A nanobody against a DsrE family protein

Our target is a DsrE family protein from Lactobacillaceae, possibly just one domain of it: METKILLHVDQLDRIGEMTSNLTNLLNYRANHPDDHLAVIVVLNGDAIMATLTPSFREQVATFLQAPDVAFHACHNSLNSHGINPNQLQSGVEVVEAGVVDLAIQQDRGFRYIKP

Our starting nanobody is: QVQLQESGGGLVQAGGSLRLSCAASGRPLSELLNGWFRKAPGKEREFVAAIFEDDPDTYYADSVKGRFAFSRDNAKNTVYLQMNSLKPEDTAVYYCVAITLTPDDSDTPTVYFYWGQGTQVTVSS

Modelled complex:
């Protein structure tokens, strides 16, 4: 079975729930090796501030070791928070507008979940 | 646990200055993301300024750049927001926030948020 999950986080106080959900999804995938599971995390709004915290950067680096896991950061949100995109860690992809990216990924069959 | 207590709000005339303080206990603020947000009536809470754990730079919303200065005093475990050239649009409740991970004895690491109670800033024209 192939499952595509789109985790949308736009609030700082939901980052912890997102990391818990992603951990659970990866544990599920490890326990069901015949299933395909792909996850995209889209960060916008105030959640974009997490991208510069050392603890989040460490977690993202760990998550990105897994195949078919991606992190997308909204460029408009980076701008509104004074964050230069070149400050982001390797592996986090910048998208022009987070809400447009959410629509595009849903057209590709990613199921929307807001943690 | 981290506990945050804001102070320094009040009434000030346009063009004036205020300095907000946020004192923390429980953990050093230097180990945490420290931020200020504000909530005006009828608006959603908005980002004002931040200082990150290992980043010597401070970050500001466009609406406050050049007028507000965020600083941290590690000896007092306190962060400050110096607000200059205040405008009526700056009227809001200002909230201090600190962000951390769970301790290592947790099997599932999580991000914890600690919010202060808020301090009212009112800028009269």

The site is mostly helical. The nanobody's CDR1, CDR2 and framework gather around the target's Met49, CDR2 reaches on toward its Ile83 and Gln87, and CDR3 lies against the target stretch from Leu12 to Gly16. Numbering runs sequentially along each chain, with no antibody scheme.

Nothing here is measured in a lab: every structure and outcome is a computed prediction. Each mutant carries swaps in the nanobody and is compared with the best version so far, the working design.

Mutant 1. We begin with D107G, at a CDR3 aspartate with no steady hold on the target. The variant is predicted to bind less well, and the model cannot place it with confidence. Glycine may loosen the loop, but the contacts offer no explanation.

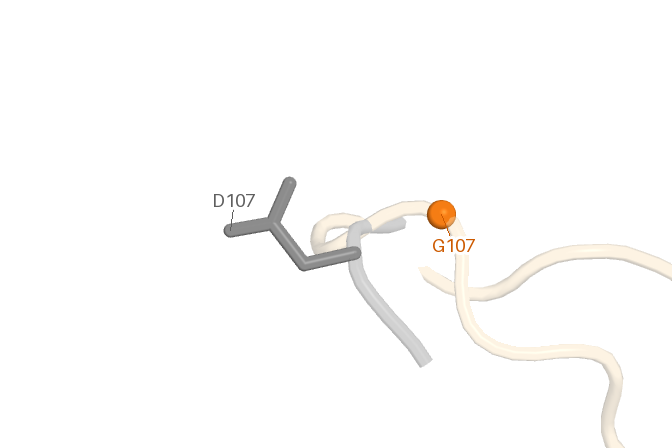
D107G, with no target residue near enough to draw; in all close-ups, old side chains are gray, new ones orange and target residues blue. In every panel, a dashed line is a polar contact in that particular model; only those that persist from model to model count as bonds in the text.

Mutant 2. Next is I99M in CDR3, where the isoleucine rests against the target's Leu12. Predicted affinity declines from the working design. Again no reliable pose emerges, so we can only guess that a longer, unbranched side chain fits here less comfortably.

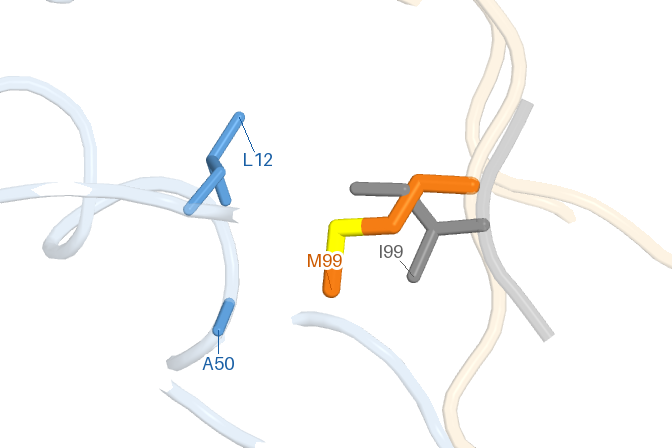
I99M beside the target's Leu12 and Ala50.

Mutant 3. D54E lengthens a CDR2 aspartate that touches the target's Pro54. Modeling suggests that the nanobody loses affinity. The charge is unchanged, and with the placement uncertain, we cannot say why one extra methylene matters.

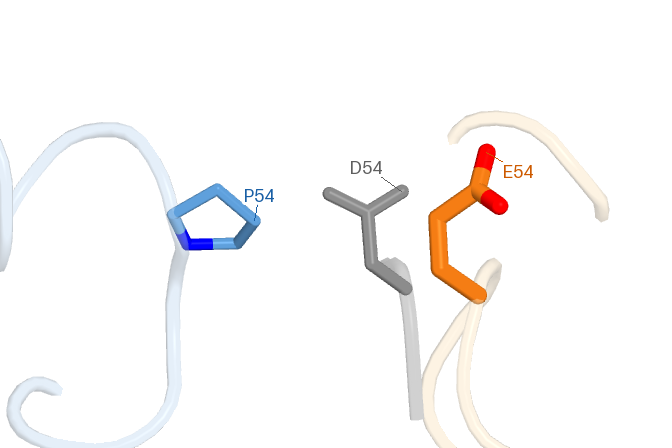
D54E beside the target's Pro54.

Mutant 4. P56G+P103R replaces two prolines, in CDR2 and CDR3, neither in steady contact with the target. This variant is expected to bind more weakly, and it finds no convincing pose. Losing prolines could make both loops floppier, though we cannot separate the two swaps. We still hold the starting sequence.

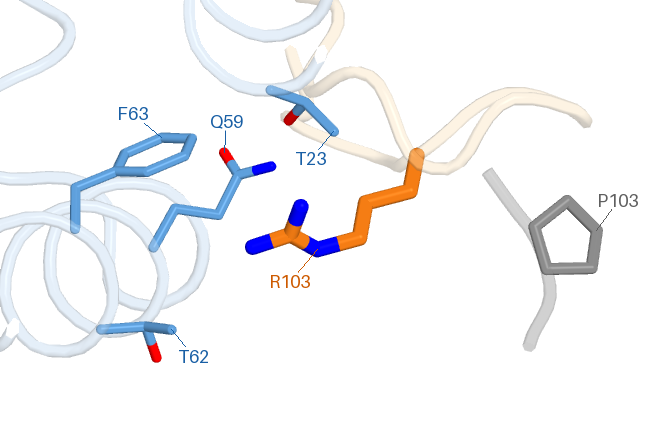
P103R laid onto the earlier design's pose, with the target's Thr23, Gln59, Thr62 and Phe63.

Mutant 5. L101I+D107G+F113L makes three swaps in CDR3. Leu101 grazes the target's Ser55, Asp107 has no steady partner, and Phe113 lies on the target's Leu12 and Asp13. Predicted affinity improves, and all three enter the working design. Ile101 now packs against Ser55, Leu113 keeps both partners, and Gly107 stays free, while the nanobody's Asp54 leaves the target's Pro54. Closer packing at 101 is a plausible reason, but no swap is isolated. Notice that D107G, unfavorable alone, is acceptable in this company.

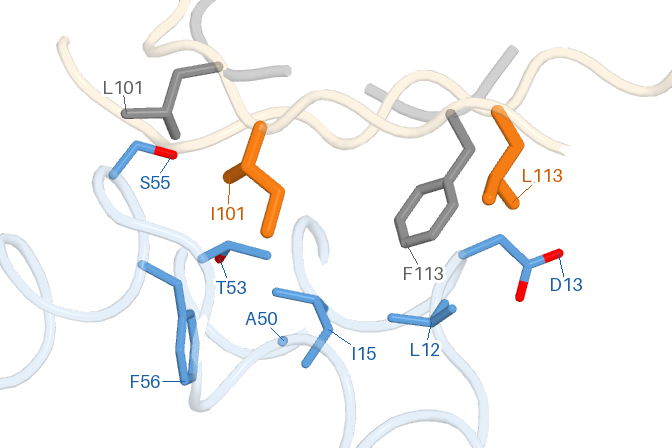
L101I and F113L among target residues including Leu12, Asp13, Thr53 and Ser55.

Mutant 6. I101Y puts an aromatic ring where isoleucine meets the target's Ser55. The model suggests a loss of affinity. Tyrosine keeps Ser55 and reaches the target's Ile15 and Phe56, but the nanobody's Phe52 comes off the target's Thr53. The ring may be bulky enough to disturb neighboring packing, so touching more residues need not help.

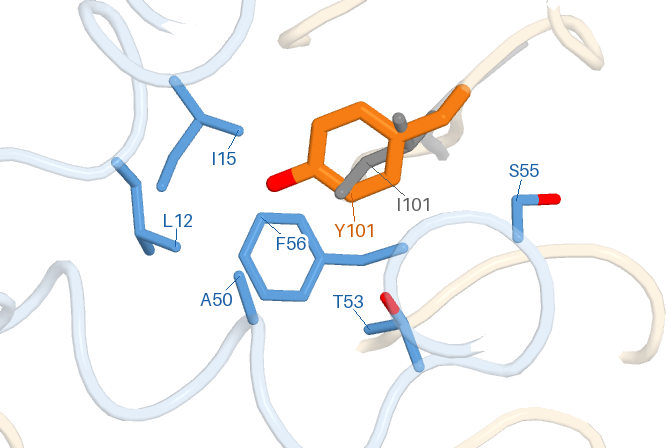
I101Y with target residues including Ile15, Thr53, Ser55 and Phe56.

Mutant 7. Y59L changes a CDR2 tyrosine that lies against the target's Leu52, Ile83 and Gln87 and hydrogen bonds to that glutamine. The variant is predicted to bind worse. Leucine keeps only Ile83, and the nanobody's Phe52 again loses the target's Thr53. This patch seems to need both the ring's reach and its polar tip.

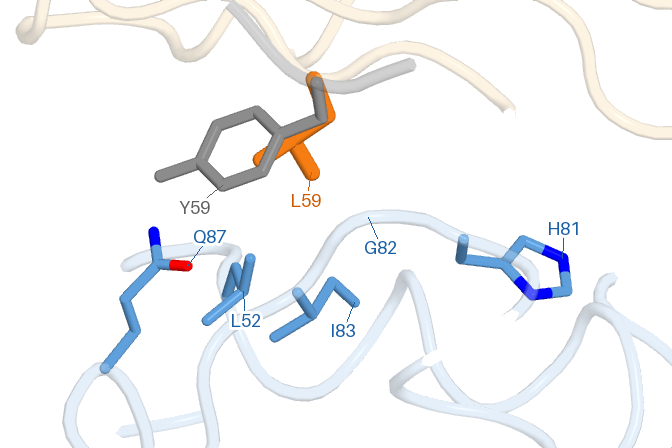
Y59L near the target's Leu52, Ile83 and Gln87.

Mutant 8. T108I+P109L alters neighbors in CDR3. Both old residues brush the target's Thr19, and the proline also brushes its Gln59. Predicted affinity rises sharply, and we carry both swaps forward. Ile108 sits on the target's Ser20, while Leu109 settles among its Thr19, Ser55, Phe56 and Gln59 and makes a backbone hydrogen bond to Thr19. The nanobody's Ile101 also gains the target's Ala50 and Thr53, and its Val111 gains the target's Leu12. Proline has no backbone NH, so replacing it may supply a donor as well as a side chain that seats the loop. For now, the two swaps share the credit.

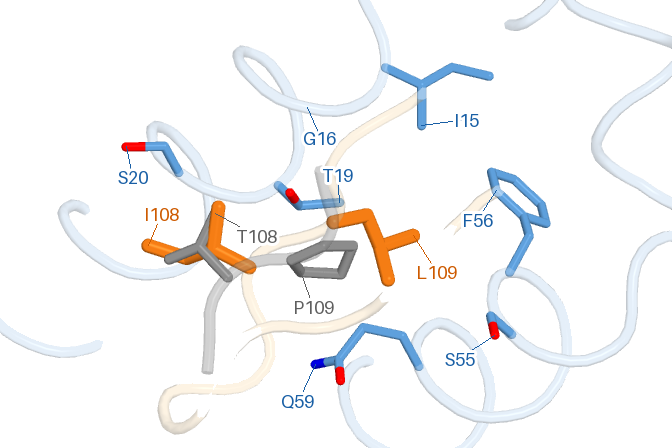
T108I and P109L with target residues including Thr19, Ser20, Phe56 and Gln59.

Mutant 9. I108N+L109S makes that pair polar, where isoleucine touches the target's Ser20 and leucine nestles between its Thr19 and Phe56. Modeling suggests that affinity falls. Asn108 hydrogen bonds to the target's Thr23, and Ser109 keeps the backbone bond and adds a bond to its Gln59. But position 109 lets go of Ser55 and Phe56, and the nanobody's Arg45 loses a salt bridge to the target's Asp46. The new hydrogen bonds apparently do not repay the lost packing.

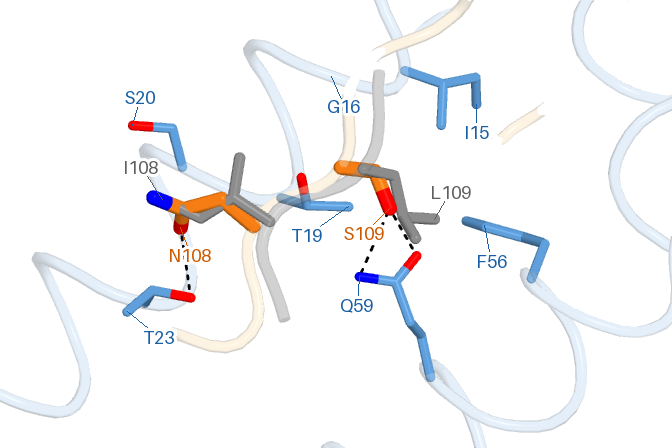
I108N and L109S with target residues including Thr19, Thr23, Phe56 and Gln59.

Mutant 10. I99V trims an isoleucine that now only skims the target's Leu12 and Met49. The variant is expected to bind about equally, so we keep isoleucine. Valine still skims Leu12. The nanobody's Val111 shifts from Leu12 to the target's Asp13, and the Arg45 salt bridge goes, which suggests that neither lost contact is essential.

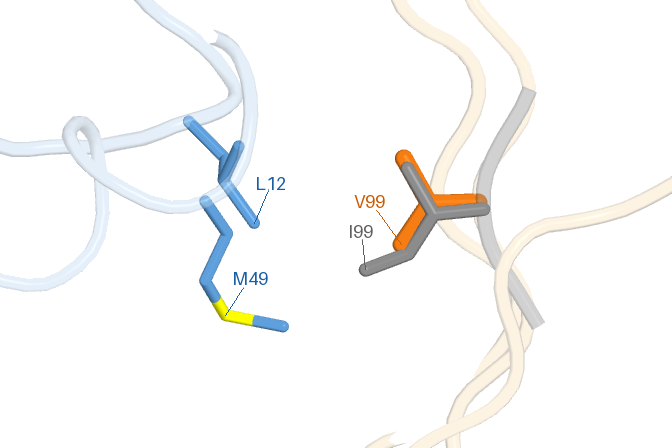
I99V beside the target's Leu12 and Met49.

Mutant 11. Y59N+L109I changes the tyrosine on the target's Leu52, Ile83 and Gln87, along with the leucine on its Thr19, Ser55, Phe56 and Gln59. Predicted affinity drops steeply. Asn59 trades all the tyrosine's partners for the target's Gly82, hydrogen bonding to its backbone. Ile109 loses Ser55, and the nanobody's Phe52 leaves the target's Thr53. Given mutant 7, losing the tyrosine probably contributes, but we cannot divide the cost.

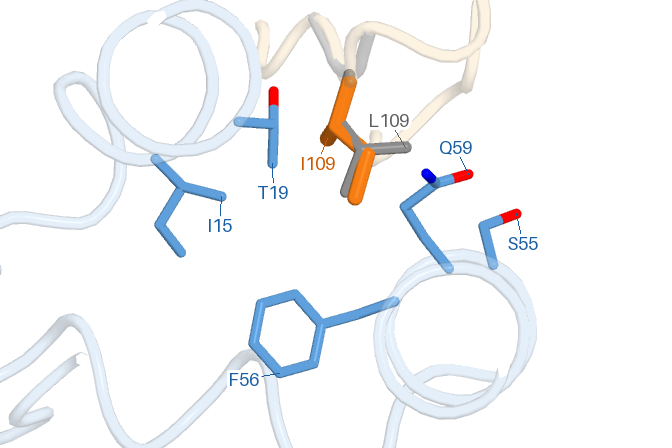
L109I among the target's Ile15, Thr19, Ser55, Phe56 and Gln59.

Mutant 12. L109F changes only that leucine, in its place between the target's Thr19 and Phe56. The model has the nanobody losing affinity. Phenylalanine keeps all the leucine's contacts and adds the target's Ile15, while the nanobody's Val111 slips off the target's Leu12. The contacts hardly explain the result; perhaps a rigid ring fits this space less well.

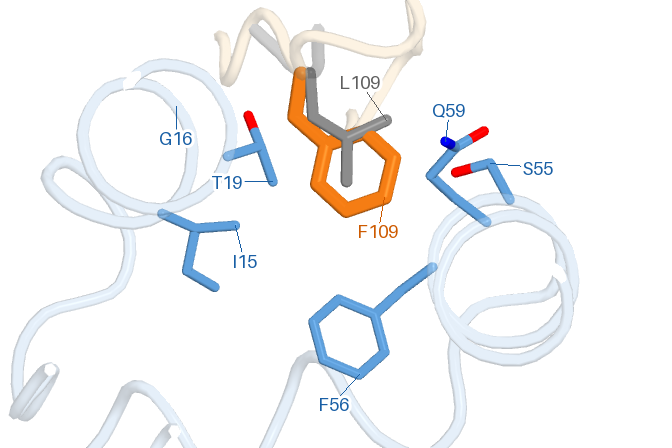
L109F with target residues including Ile15, Thr19, Phe56 and Gln59.

Mutant 13. I99M+I108A+L109Y replaces the isoleucine skimming the target's Leu12 and Met49, the isoleucine on its Ser20, and the leucine beside its Phe56. This variant is predicted to bind far worse. Met99 packs against Leu12, and Ala108 against the target's Thr19 and Ser20. Tyr109 hydrogen bonds to the target's Gln59 and keeps its backbone bond, but no longer packs on Thr19 or Phe56. The nanobody's Ile101 and Val111 also lose the contacts gained in mutant 8. CDR3 seems less well seated, though no single swap can take the blame.

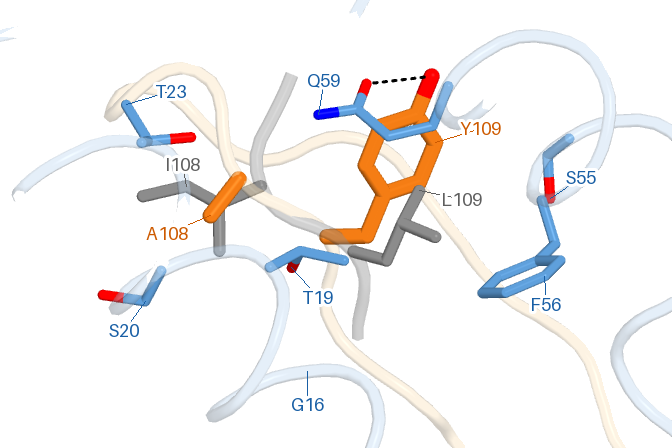
I108A and L109Y with target residues including Thr19, Ser20, Phe56 and Gln59.

Mutant 14. I108S puts a small polar residue where isoleucine touches the target's Ser20. Predicted affinity stays about level, and the working design stands. Serine touches the target's Thr19 and Ser20, while the nanobody's Arg45 and Val111 lose the target's Asp46 and Leu12, respectively. Position 108 evidently needs little hydrophobic bulk, which points toward 109 as the main influence in mutants 8 and 9.

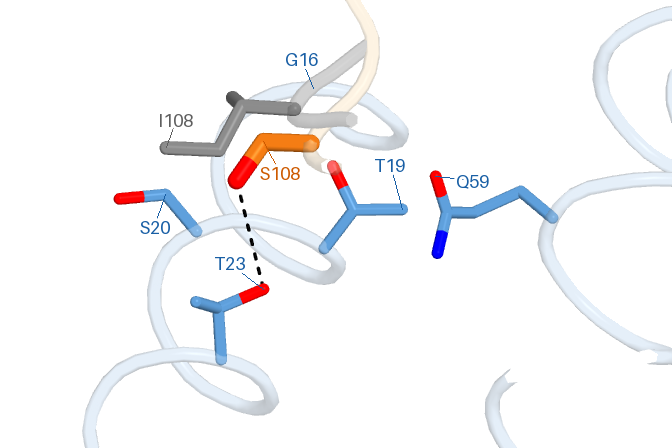
I108S with target residues including Thr19, Ser20 and Thr23.

Mutant 15. I108T+L113K restores threonine over the target's Ser20 and replaces the leucine on its Leu12 and Asp13. Modeling suggests that the nanobody retains its affinity, and we take neither swap. Thr108 keeps Ser20, while Lys113 gives up Leu12 and forms a salt bridge with Asp13. The charge pair may simply offset the lost hydrophobic contact.

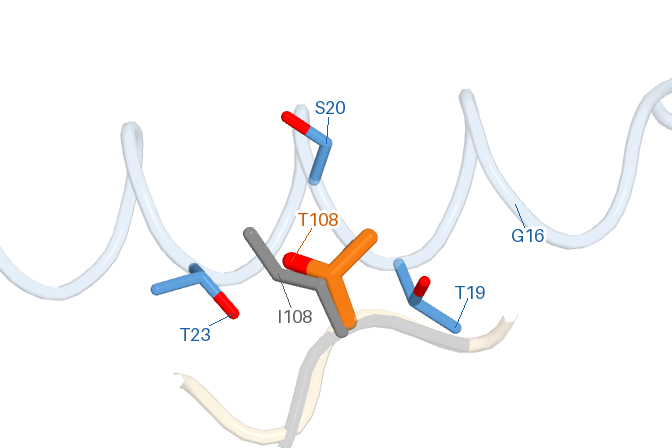
I108T near the target's Gly16, Thr19, Ser20 and Thr23.

Mutant 16. P103R comes alone this time, at a proline that now grazes the target's Ser55. The variant is predicted to bind better and becomes the working design. Arginine lies along the target's Glu58 and Gln59, making a salt bridge to the first and a hydrogen bond to the second. Its length and positive charge appear to suit this polar stretch of helix. Why the difference from mutant 4? Perhaps CDR3 must first be seated, although that mutant also carried P56G.

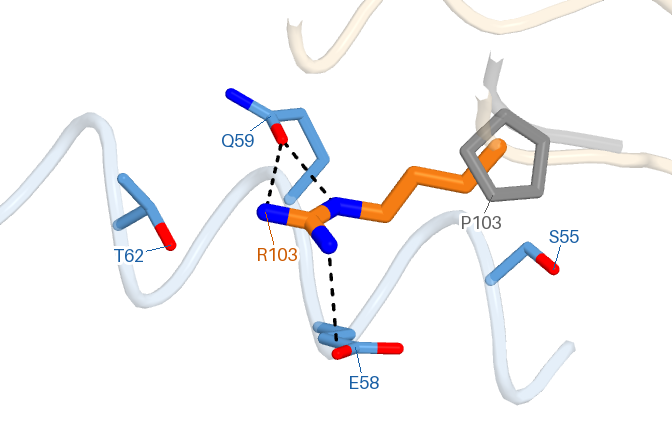
P103R with the target's Ser55, Glu58, Gln59 and Thr62.

Mutant 17. We try I99V in this background, where isoleucine still only skims the target's Leu12 and Met49. Predicted affinity shows no real departure, so isoleucine stays. Valine has no steady target contact, suggesting that direct packing here contributes little.

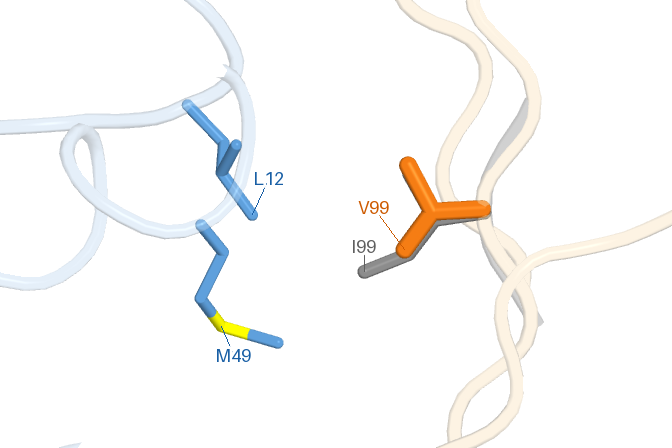
I99V alongside the target's Leu12 and Met49.

Mutant 18. N34M+P56G changes a residue each in CDR1 and CDR2, neither with a steady target partner. The model suggests that affinity holds, and we keep the working design. Neither new residue engages the target. The nanobody's Leu33 and Phe52 lose the target's Met49, and Phe52 also loses its Thr53. The rest of the interface may now be enough to absorb those losses.

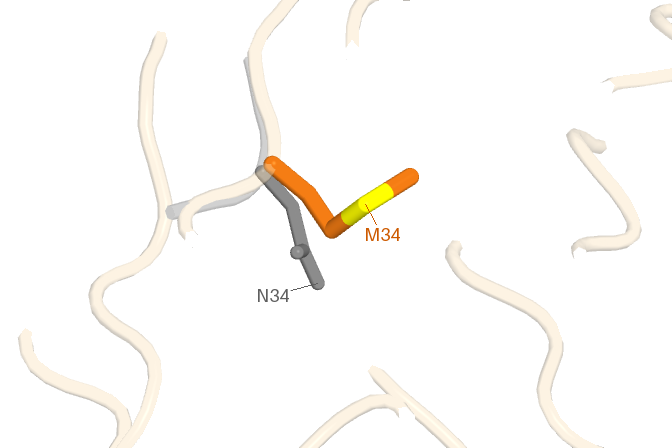
N34M, with no target residue close enough to draw.

Mutant 19. L32F+I99V+S106P changes a CDR1 leucine with no steady contact, the isoleucine skimming the target's Leu12 and Met49, and a CDR3 serine brushing its Thr23. The variant is expected to bind about equally and is not adopted. Phe32 stays free, Val99 grazes Leu12, and Pro106 grazes Thr23. The nanobody's Gly107 gains a backbone hydrogen bond to Thr23, while its Leu109 and Val111 lose the target's Ile15 and Leu12, respectively. These small changes may cancel.

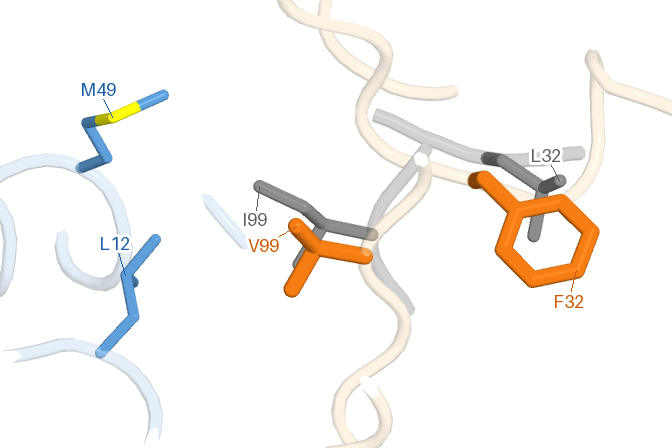
L32F and I99V, with the target's Leu12 and Met49.

The best design overall is mutant 16, carrying L101I+P103R+D107G+T108I+P109L+F113L, all in CDR3. Its interface is modeled with confidence, and it is predicted to bind far better than the starting nanobody.

Here is its sequence: QVQLQESGGGLVQAGGSLRLSCAASGRPLSELLNGWFRKAPGKEREFVAAIFEDDPDTYYADSVKGRFAFSRDNAKNTVYLQMNSLKPEDTAVYYCVAITITRDDSGILTVYLYWGQGTQVTVSS

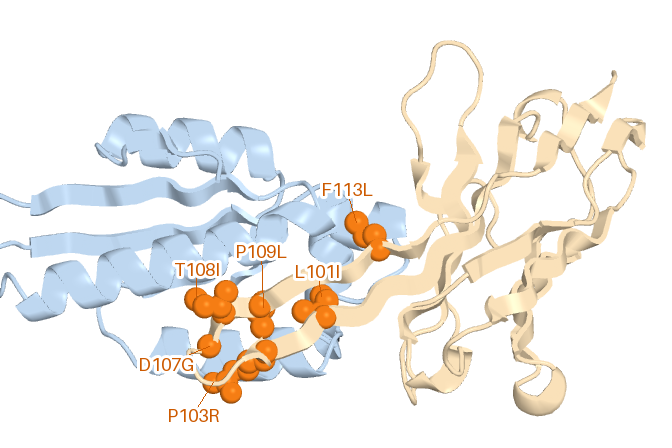
The final complex, target in pale blue and nanobody in pale orange, with side chains that differ from the start as orange spheres.

So what does this target want? The predictions favor a CDR3 seated by medium-sized aliphatic side chains. Leucine at 109 fits among the target's Ile15, Thr19, Ser55, Phe56 and Gln59, with a backbone bond to Thr19, and isoleucine at 101 covers its Ala50, Thr53 and Ser55. With those in place, they favor arginine at 103, facing the target's Glu58 and Gln59. In CDR2 they favor tyrosine at 59, spanning the target's Leu52, Ile83 and Gln87. The nanobody's Leu33, Phe37, Phe47 and Phe52 form a hydrophobic surround for the target's Met49, though none is swapped here.

There is more freedom at nanobody position 108, which accepts isoleucine, serine or threonine, at 113, which appears to accept leucine or lysine, and at 99, which accepts isoleucine or valine. The predictions discourage aromatic rings at 101 and 109, proline or a small polar residue at 109, methionine at 99, and shrinking Tyr59. Above all, they favor side chains that fit, and they give little reward for new hydrogen bonds that come at the cost of packing.